A helical surface that mixes large nonpolar side chains with charged ones poses a double problem: a partner must cover the former without stranding the latter away from water. The DUF1090 domain-containing protein from Burkholderiaceae presents such a site, addressed here by a ranked series of variants of a 72-residue minibinder. Every structure and every effect on binding described here is computed, not measured.

Target sequence: MKHKFLVLLFLPLAALAGPAEEAELADLETRQENLNLQKDWAKYRWDKKQHDCYSRFFVNRCLDEARLVYREEIKAIRAQETPLKERQRVLKAIQKDERDQQREAERLSEEKARERQKNVETFEQKQIDMQARQQDVEKRRQDSEKRANENKKATPF

Starting binder: SLEEQRRQIRLEVFRWYAEDGFSLEEAKEAARKYVSGRVLSDEEIEELLAELLPRYPSLREKLGKEIEEEQQ

Predicted structure:
Amino acid sequence: MKHKFLVLLFLPLAALAGPAEEAELADLETRQENLNLQKDWAKYRWDKKQHDCYSRFFVNRCLDEARLVYREEIKAIRAQETPLKERQRVLKAIQKDERDQQREAERLSEEKARERQKNVETFEQKQIDMQARQQDVEKRRQDSEKRANENKKATPF
Amino acid sequence: SLEEQRRQIRLEVFRWYAEDGFSLEEAKEAARKYVSGRVLSDEEIEELLAELLPRYPSLREKLGKEIEEEQQ
């Protein structure tokens, strides 16, 4: 026979966080790090170009062109960042909601366990009280019978 | 990997500062801080220097005196 349950299965905390959500967040973090790398390379190219500009005939024009190239590179990178950060925000909010739901489920489970314990204690006290009442009733019955027997002896007839 | 690509940026910055006449300490500081994310430890910077010097003999000559002075 028989496995009677399993019923209270498991609400494993990790399952509620979802492996797919964790995997997507890891992917988004990798994509963000790649964009950070692109920004680092853009800064390097700009700084190096600025140094090179001072050996050119038209220094100020060289500096202005370098700045504009850098600004356009950063603008393009930041345009890619916006949707990544929005998606990260959404996924983290989903994870938070799942954790909040799990905490509430745990609180309710603990509350029900405390209620069951109180019911056991109440039942045990009722059994104790019932036994005491039964003993008291039996004692009164015995006392009444004893007095009835004493009256019979006192009446001769 | 992304960490290796960041390492390459730091190597390029280190080389550039040293070739451009900055001091050894200035080149180390630039490489330590240049890449967003984290600041390298002194041990990591020494590893970059150890990789850089064999690749670029002119830097080995430029920086060799400063390296000896640091160790004294």

The site runs along the target through Glu33, Asn34, Leu37, Asp40, Trp41, Tyr44, Asp47, Lys48 and His51. The starting binder lays its first helix against this stretch, using Leu2, Gln5, Arg6, Ile9, Glu12, Val13 and Trp16. Its Tyr34, in the second helix, and its loop residues Asp20 and Ser36 add hydrogen bonds. Each candidate is made from the current lead, initially this design, and compared with it.

The candidate V13M/V35A underperforms in silico. In the lead, binder Val13 rests against target Tyr44, while Val35, in a loop, only grazes target Asp40. The candidate cannot be placed reliably on the target, so there are no new contacts to explain the loss or divide it between the substitutions.

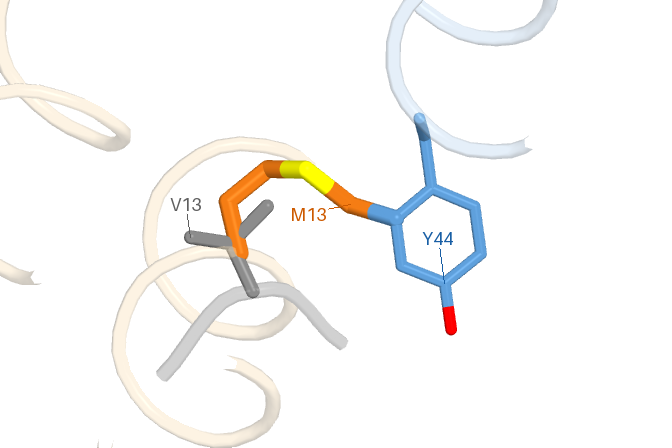
V13M is shown beside target Tyr44, with the old side chain gray, the new one orange and the target's residues blue. In every panel, a dashed line is a polar contact in that particular model; the description keeps to bonds found in a majority of the models.

I9F outperforms the starting design in silico by a wide margin and becomes the current lead. From the first helix, Ile9 contacts target Leu37, Asp40 and Trp41; phenylalanine keeps these partners and also reaches Tyr44. The broader ring probably fills the space beside the target's aromatic side chains more completely, outweighing the contacts lost between binder Gln5 and target Leu37 and between binder Trp16 and target Asp47.

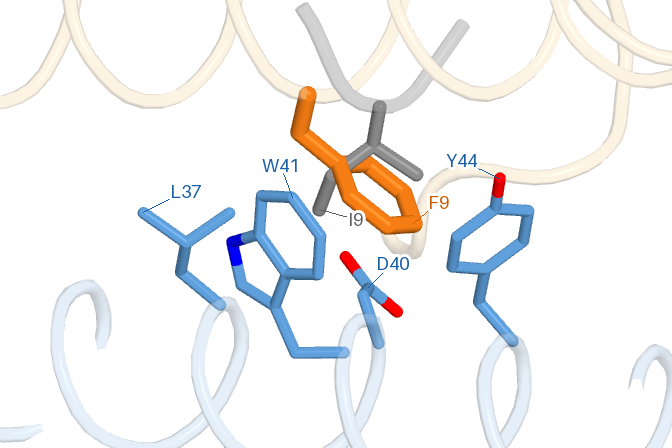
I9F is shown with target Leu37, Asp40, Trp41 and Tyr44.

The calculation disfavors R15A/S36A. Binder Arg15 only brushes target Tyr44, and alanine there has no lasting contact. Binder Ser36 hydrogen-bonds to target Asp40 through both backbone and side chain, whereas alanine keeps only the backbone bond. Binder Tyr34 also loses its bonds to the backbone of target Lys43 and Tyr44, so a thinner polar network is a plausible cause.

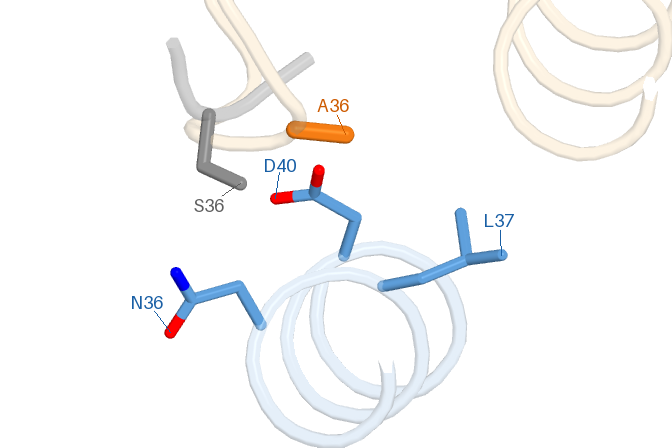
S36A is shown near target Asn36, Leu37 and Asp40.

E12K/V13L is strongly disfavored by the calculation. Binder Glu12 lies against target Trp41 and Tyr44 and hydrogen-bonds to the tyrosine; lysine preserves the packing but drops the bond and reverses the charge. Leu13 touches target Tyr44 as valine does, while binder Asp20 loses its hydrogen bond to target His51. Either the altered polarity or the larger leucine could be responsible.

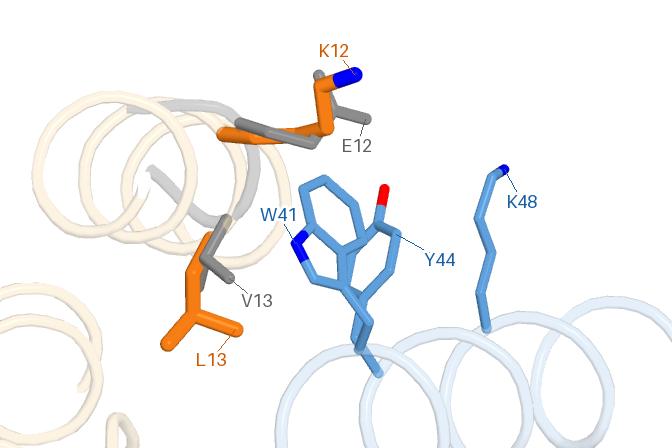
E12K and V13L appear with target Trp41, Tyr44 and Lys48.

With L2N/S36K, the binder underperforms in silico. At the start of the first helix, Asn2 retains leucine's contacts with target Glu33 and Asn34 and adds a hydrogen bond to the backbone of target Thr30. Lys36, however, gives up serine's bonds to target Asp40, and binder Tyr34 again lets go of the target backbone. These losses may outweigh the new bond.

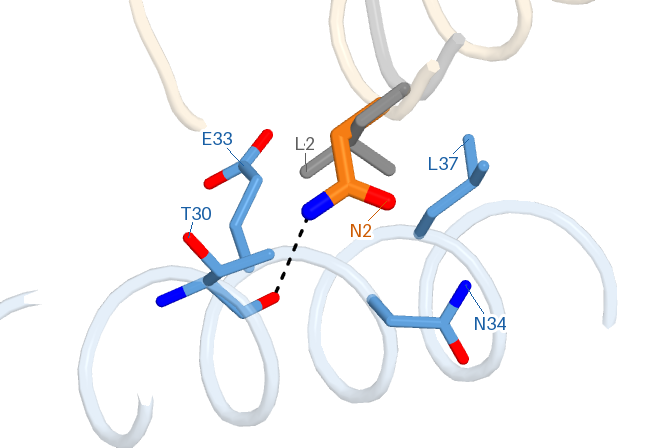
L2N is shown with target Thr30, Glu33, Asn34 and Leu37.

F9S/R15K falls far behind the current lead in silico, and no dependable model of the complex emerges. Serine is too small to span target Leu37, Asp40, Trp41 and Tyr44 as binder Phe9 does. Removing the ring is a likelier cause than the conservative exchange at the binder's peripheral position 15, although the two are not separated.

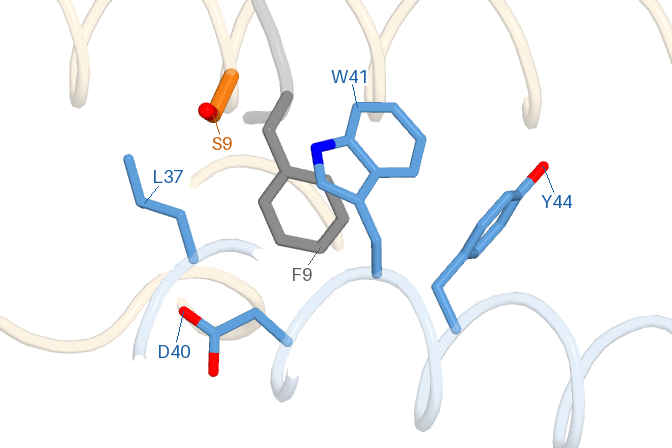
F9S appears among target Leu37, Asp40, Trp41 and Tyr44.

The calculation favors W16Y/D20N, and both substitutions pass into the current lead. Binder Trp16, late in the first helix, lies against target Tyr44, Lys48 and His51. Tyrosine keeps the packing on Tyr44 and Lys48 and hydrogen-bonds to His51, while Asn20 in the adjoining loop gives up aspartate's bond to that histidine and scarcely reaches it. The histidine thus changes partners, but the gain cannot be assigned to either substitution alone.

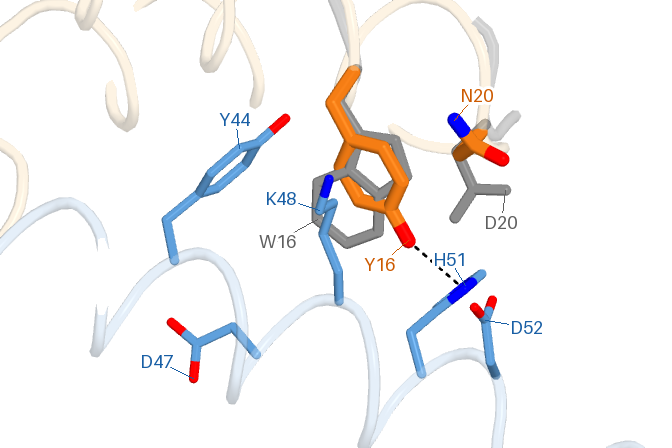
W16Y and D20N are shown with target Tyr44, Asp47, Lys48, His51 and Asp52.

R6H/F9Y underperforms this lead in silico. In the first helix, His6 still touches target Leu37 but loses the salt bridge that arginine makes here with target Asp40. Tyr9 keeps the ring's contacts and adds a hydrogen bond to the Asp40 backbone. The lost charge pair or the cost of burying a hydroxyl could explain why the extra bond brings no net benefit.

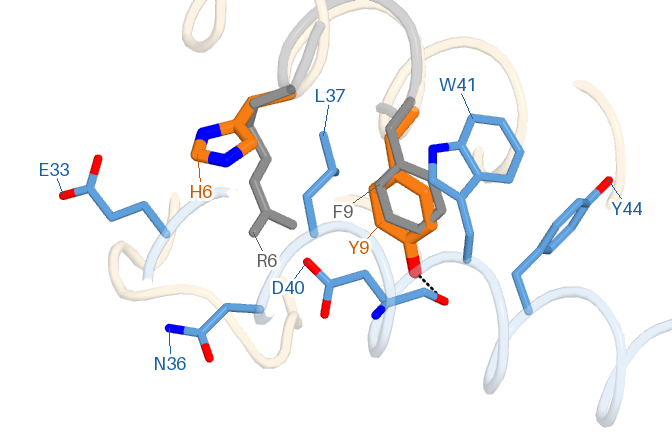
R6H and F9Y appear with target Glu33, Leu37, Asp40, Trp41 and Tyr44.

Y16W/Y34A is favored by the calculation and takes over as the current lead. The restored Trp16 packs against target His51 in place of tyrosine's hydrogen bond, still covering Tyr44 and Lys48. In the second helix, Ala34 gives up contacts with target Lys43, Tyr44 and Asp47, while binder Arg38 gains a salt bridge to target Glu33. Removing the bulky Tyr34 may let the neighboring loop settle differently, though its share of the gain is not isolated.

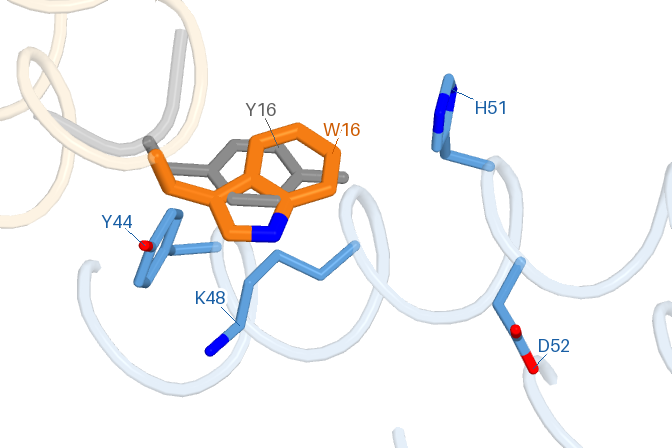
Y16W is shown beside target Tyr44, Lys48, His51 and Asp52.

V13I/W16Q underperforms severely in silico. Ile13 maintains valine's contact with target Tyr44, but Gln16 reaches only that tyrosine, leaving tryptophan's other partners, Lys48 and His51. Binder Phe22 also loses its contact with target His51. Poorer coverage of this end of the site is a reasonable explanation, although the added bulk at binder position 13 may contribute.

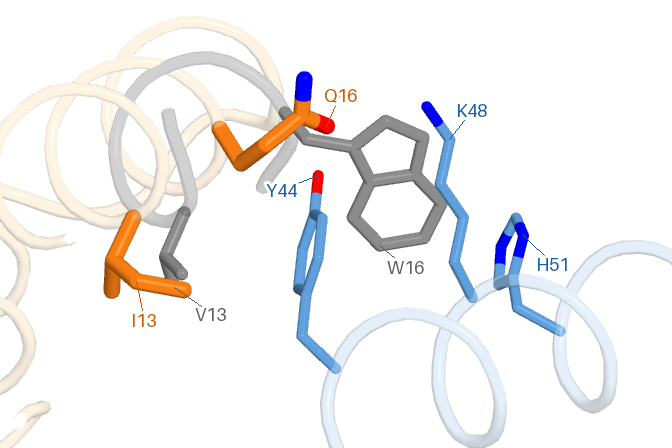
V13I and W16Q appear with target Tyr44, Lys48 and His51.

The calculation rates F22Y/K65R about level with the current lead, which is retained. In the binder's loop, Tyr22 leans on target His51 just as phenylalanine does, so the hydroxyl appears to add little. Position 65, in the binder's fourth helix, makes no persistent target contact as either lysine or arginine.

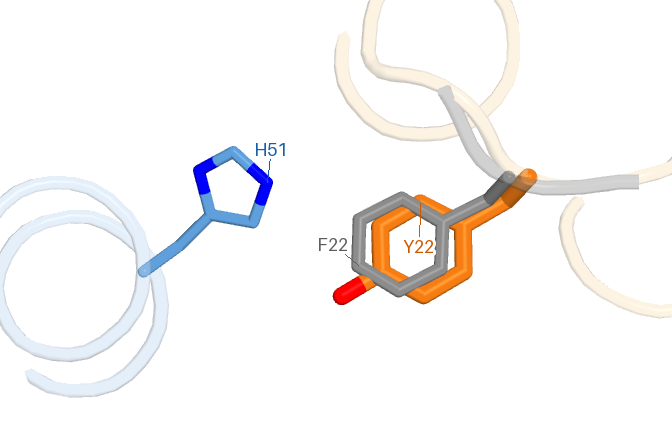
F22Y is shown next to target His51.

L2K/F9L is disfavored by the calculation. Lys2 touches target Thr30 instead of Glu33 and Asn34. Leu9 keeps target Asp40, Trp41 and Tyr44 but misses Leu37, which also loses binder Arg6 while gaining Gln5. As with the original isoleucine, an aliphatic side chain seems to cover this patch less fully than phenylalanine, though Lys2 may share the cost.

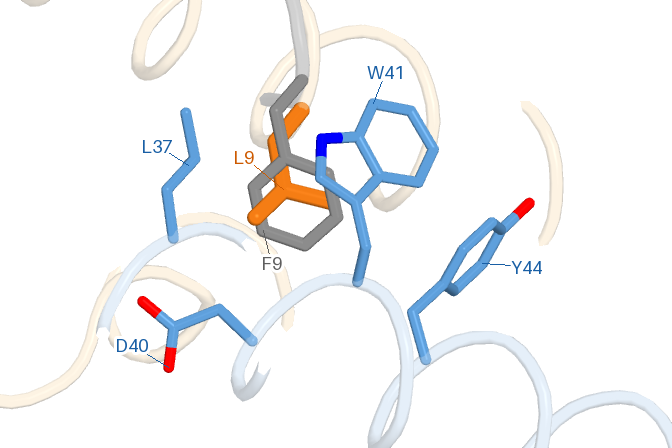
F9L is shown with target Leu37, Asp40, Trp41 and Tyr44.

The pair L2Y/V35Y underperforms in silico. Tyr2 keeps target Asn34 but trades Glu33 for Thr30, and Tyr35 reaches target Asn36 and Leu37, where valine only skims Asp40. The salt bridge from binder Arg38 to target Glu33 disappears. The new aromatic packing apparently fails to repay what the larger side chains disturb.

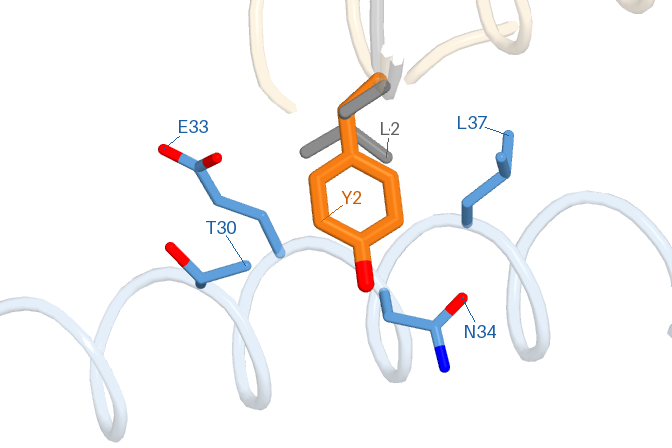
L2Y appears beside target Thr30, Glu33, Asn34 and Leu37.

V13M, now made alone, is strongly disfavored by the calculation. Methionine contacts target Tyr44 as valine does, and the only contact lost is the salt bridge between binder Arg38 and target Glu33. The contacts do not account for so large an effect. One inference is that the space against Tyr44 suits a compact side chain, and a longer one shifts the seating of the helix.

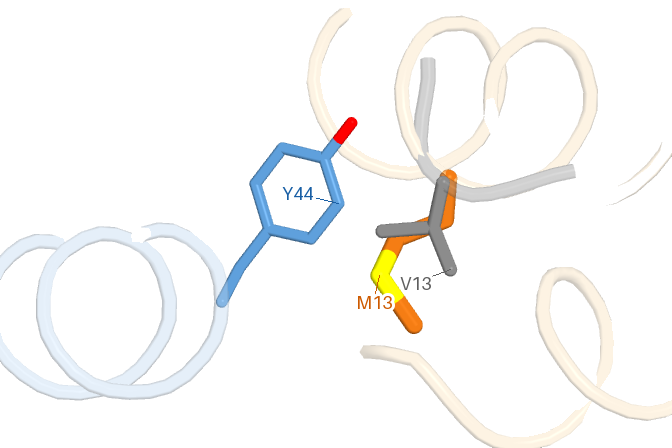
V13M is shown against target Tyr44.

With E12V/W16D, the binder underperforms in silico by a large margin. Val12 retains target Trp41 but loses glutamate's packing and hydrogen bonding with Tyr44. Asp16 hydrogen-bonds to that tyrosine and forms a salt bridge with target Lys48, yet no longer reaches His51. An exposed charge pair is probably poor compensation for losing both a broad ring and the contacts of Glu12.

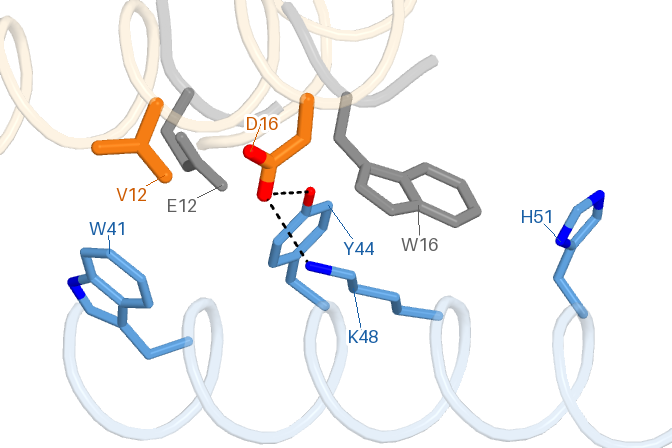
E12V and W16D appear with target Trp41, Tyr44, Lys48 and His51.

V35D/V39D performs on a par with the current lead in silico and is not carried forward. Of these binder loop residues, Asp35 brings a like charge near target Asp40, and Asp39, like the valine before it, has no stable partner. Binder Arg6 and Ser36 gain polar contacts with Asp40, perhaps offsetting the repulsion and the loss of the bridge from binder Arg38 to target Glu33.

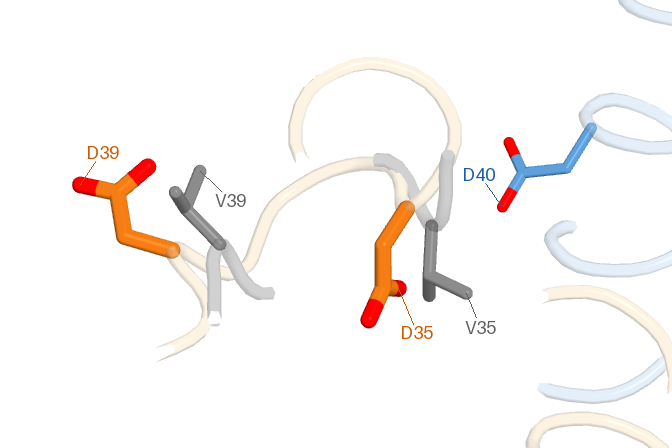
V35D and V39D are shown with target Asp40.

The calculation is largely indifferent to V35E/R38K, and the lead stands. Glu35 places a carboxylate near target Asp40, and Lys38 lacks arginine's bridge to target Glu33, while binder Arg6 switches from Glu33 to Asp40. These salt bridges appear to be exchangeable, which argues against the Arg38 bridge alone explaining earlier outcomes.

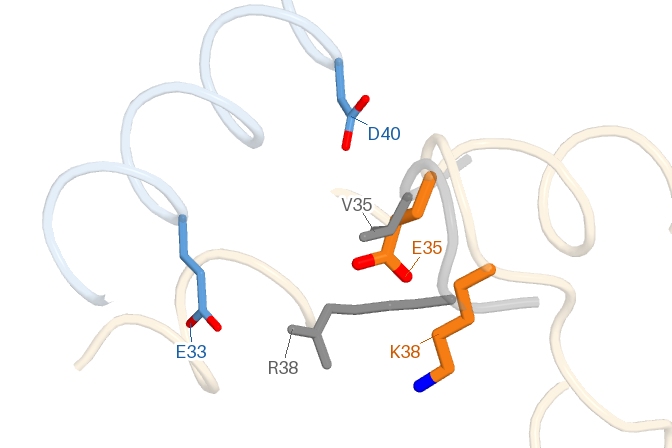
V35E and R38K appear near target Glu33 and Asp40.

V13F/A34R is heavily disfavored by the calculation. Phe13 still meets target Tyr44. Arg34, replacing an alanine that hardly touches the target, forms a salt bridge with target Asp47 but approaches the positive charge of target Lys43. That repulsion may matter, but crowding at binder position 13 would fit both this result and that of V13M alone.

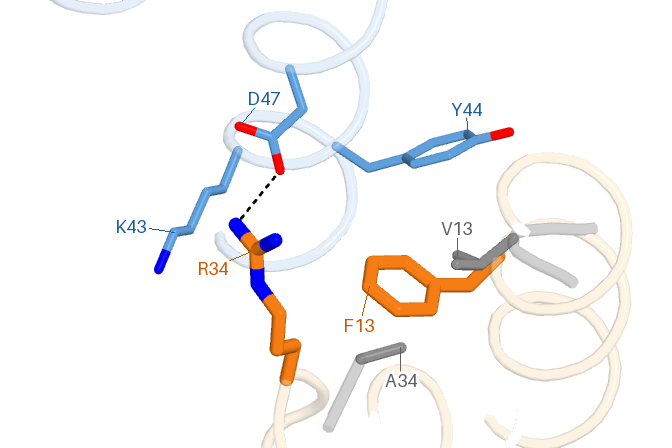
V13F and A34R are shown with target Lys43, Tyr44 and Asp47.

The best design of the series is the lead reached with Y16W/Y34A, which differs from the start by I9F/D20N/Y34A. It far outperforms the starting binder in silico, and its interface is predicted with confidence.

Final binder: SLEEQRRQFRLEVFRWYAENGFSLEEAKEAARKAVSGRVLSDEEIEELLAELLPRYPSLREKLGKEIEEEQQ

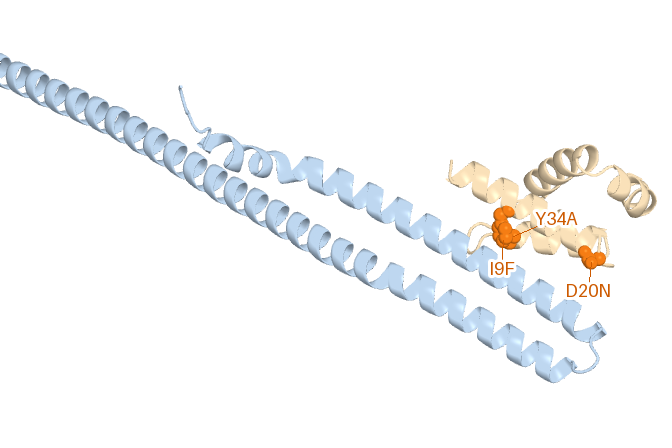
The final complex is shown with the target pale blue, the binder pale orange and the side chains that differ from the start as orange spheres.

The predictions favor a binder whose first helix presents two aromatic side chains with a compact one between them. Phenylalanine at position 9, spanning target Leu37, Asp40, Trp41 and Tyr44, is the only gain traced to a single substitution. Position 13 suits valine against target Tyr44. Position 16 suits a ring that reaches target Lys48 and His51, with both tryptophan and tyrosine appearing in improved candidates.

Evidence for the binder's supporting positions comes from paired substitutions and is less certain. It favors Leu2 against target Glu33 and Asn34, Arg6 within reach of the target's carboxylates, Glu12 bonded to target Tyr44 and Ser36 bonded to target Asp40. Alanine suffices at binder position 34, position 22 accepts either phenylalanine or tyrosine, and the loop tolerates acidic residues at positions 35 and 39. The calculations argue against enlarging position 13, removing the ring at 9 or 16, or giving up this central packing for an extra salt bridge.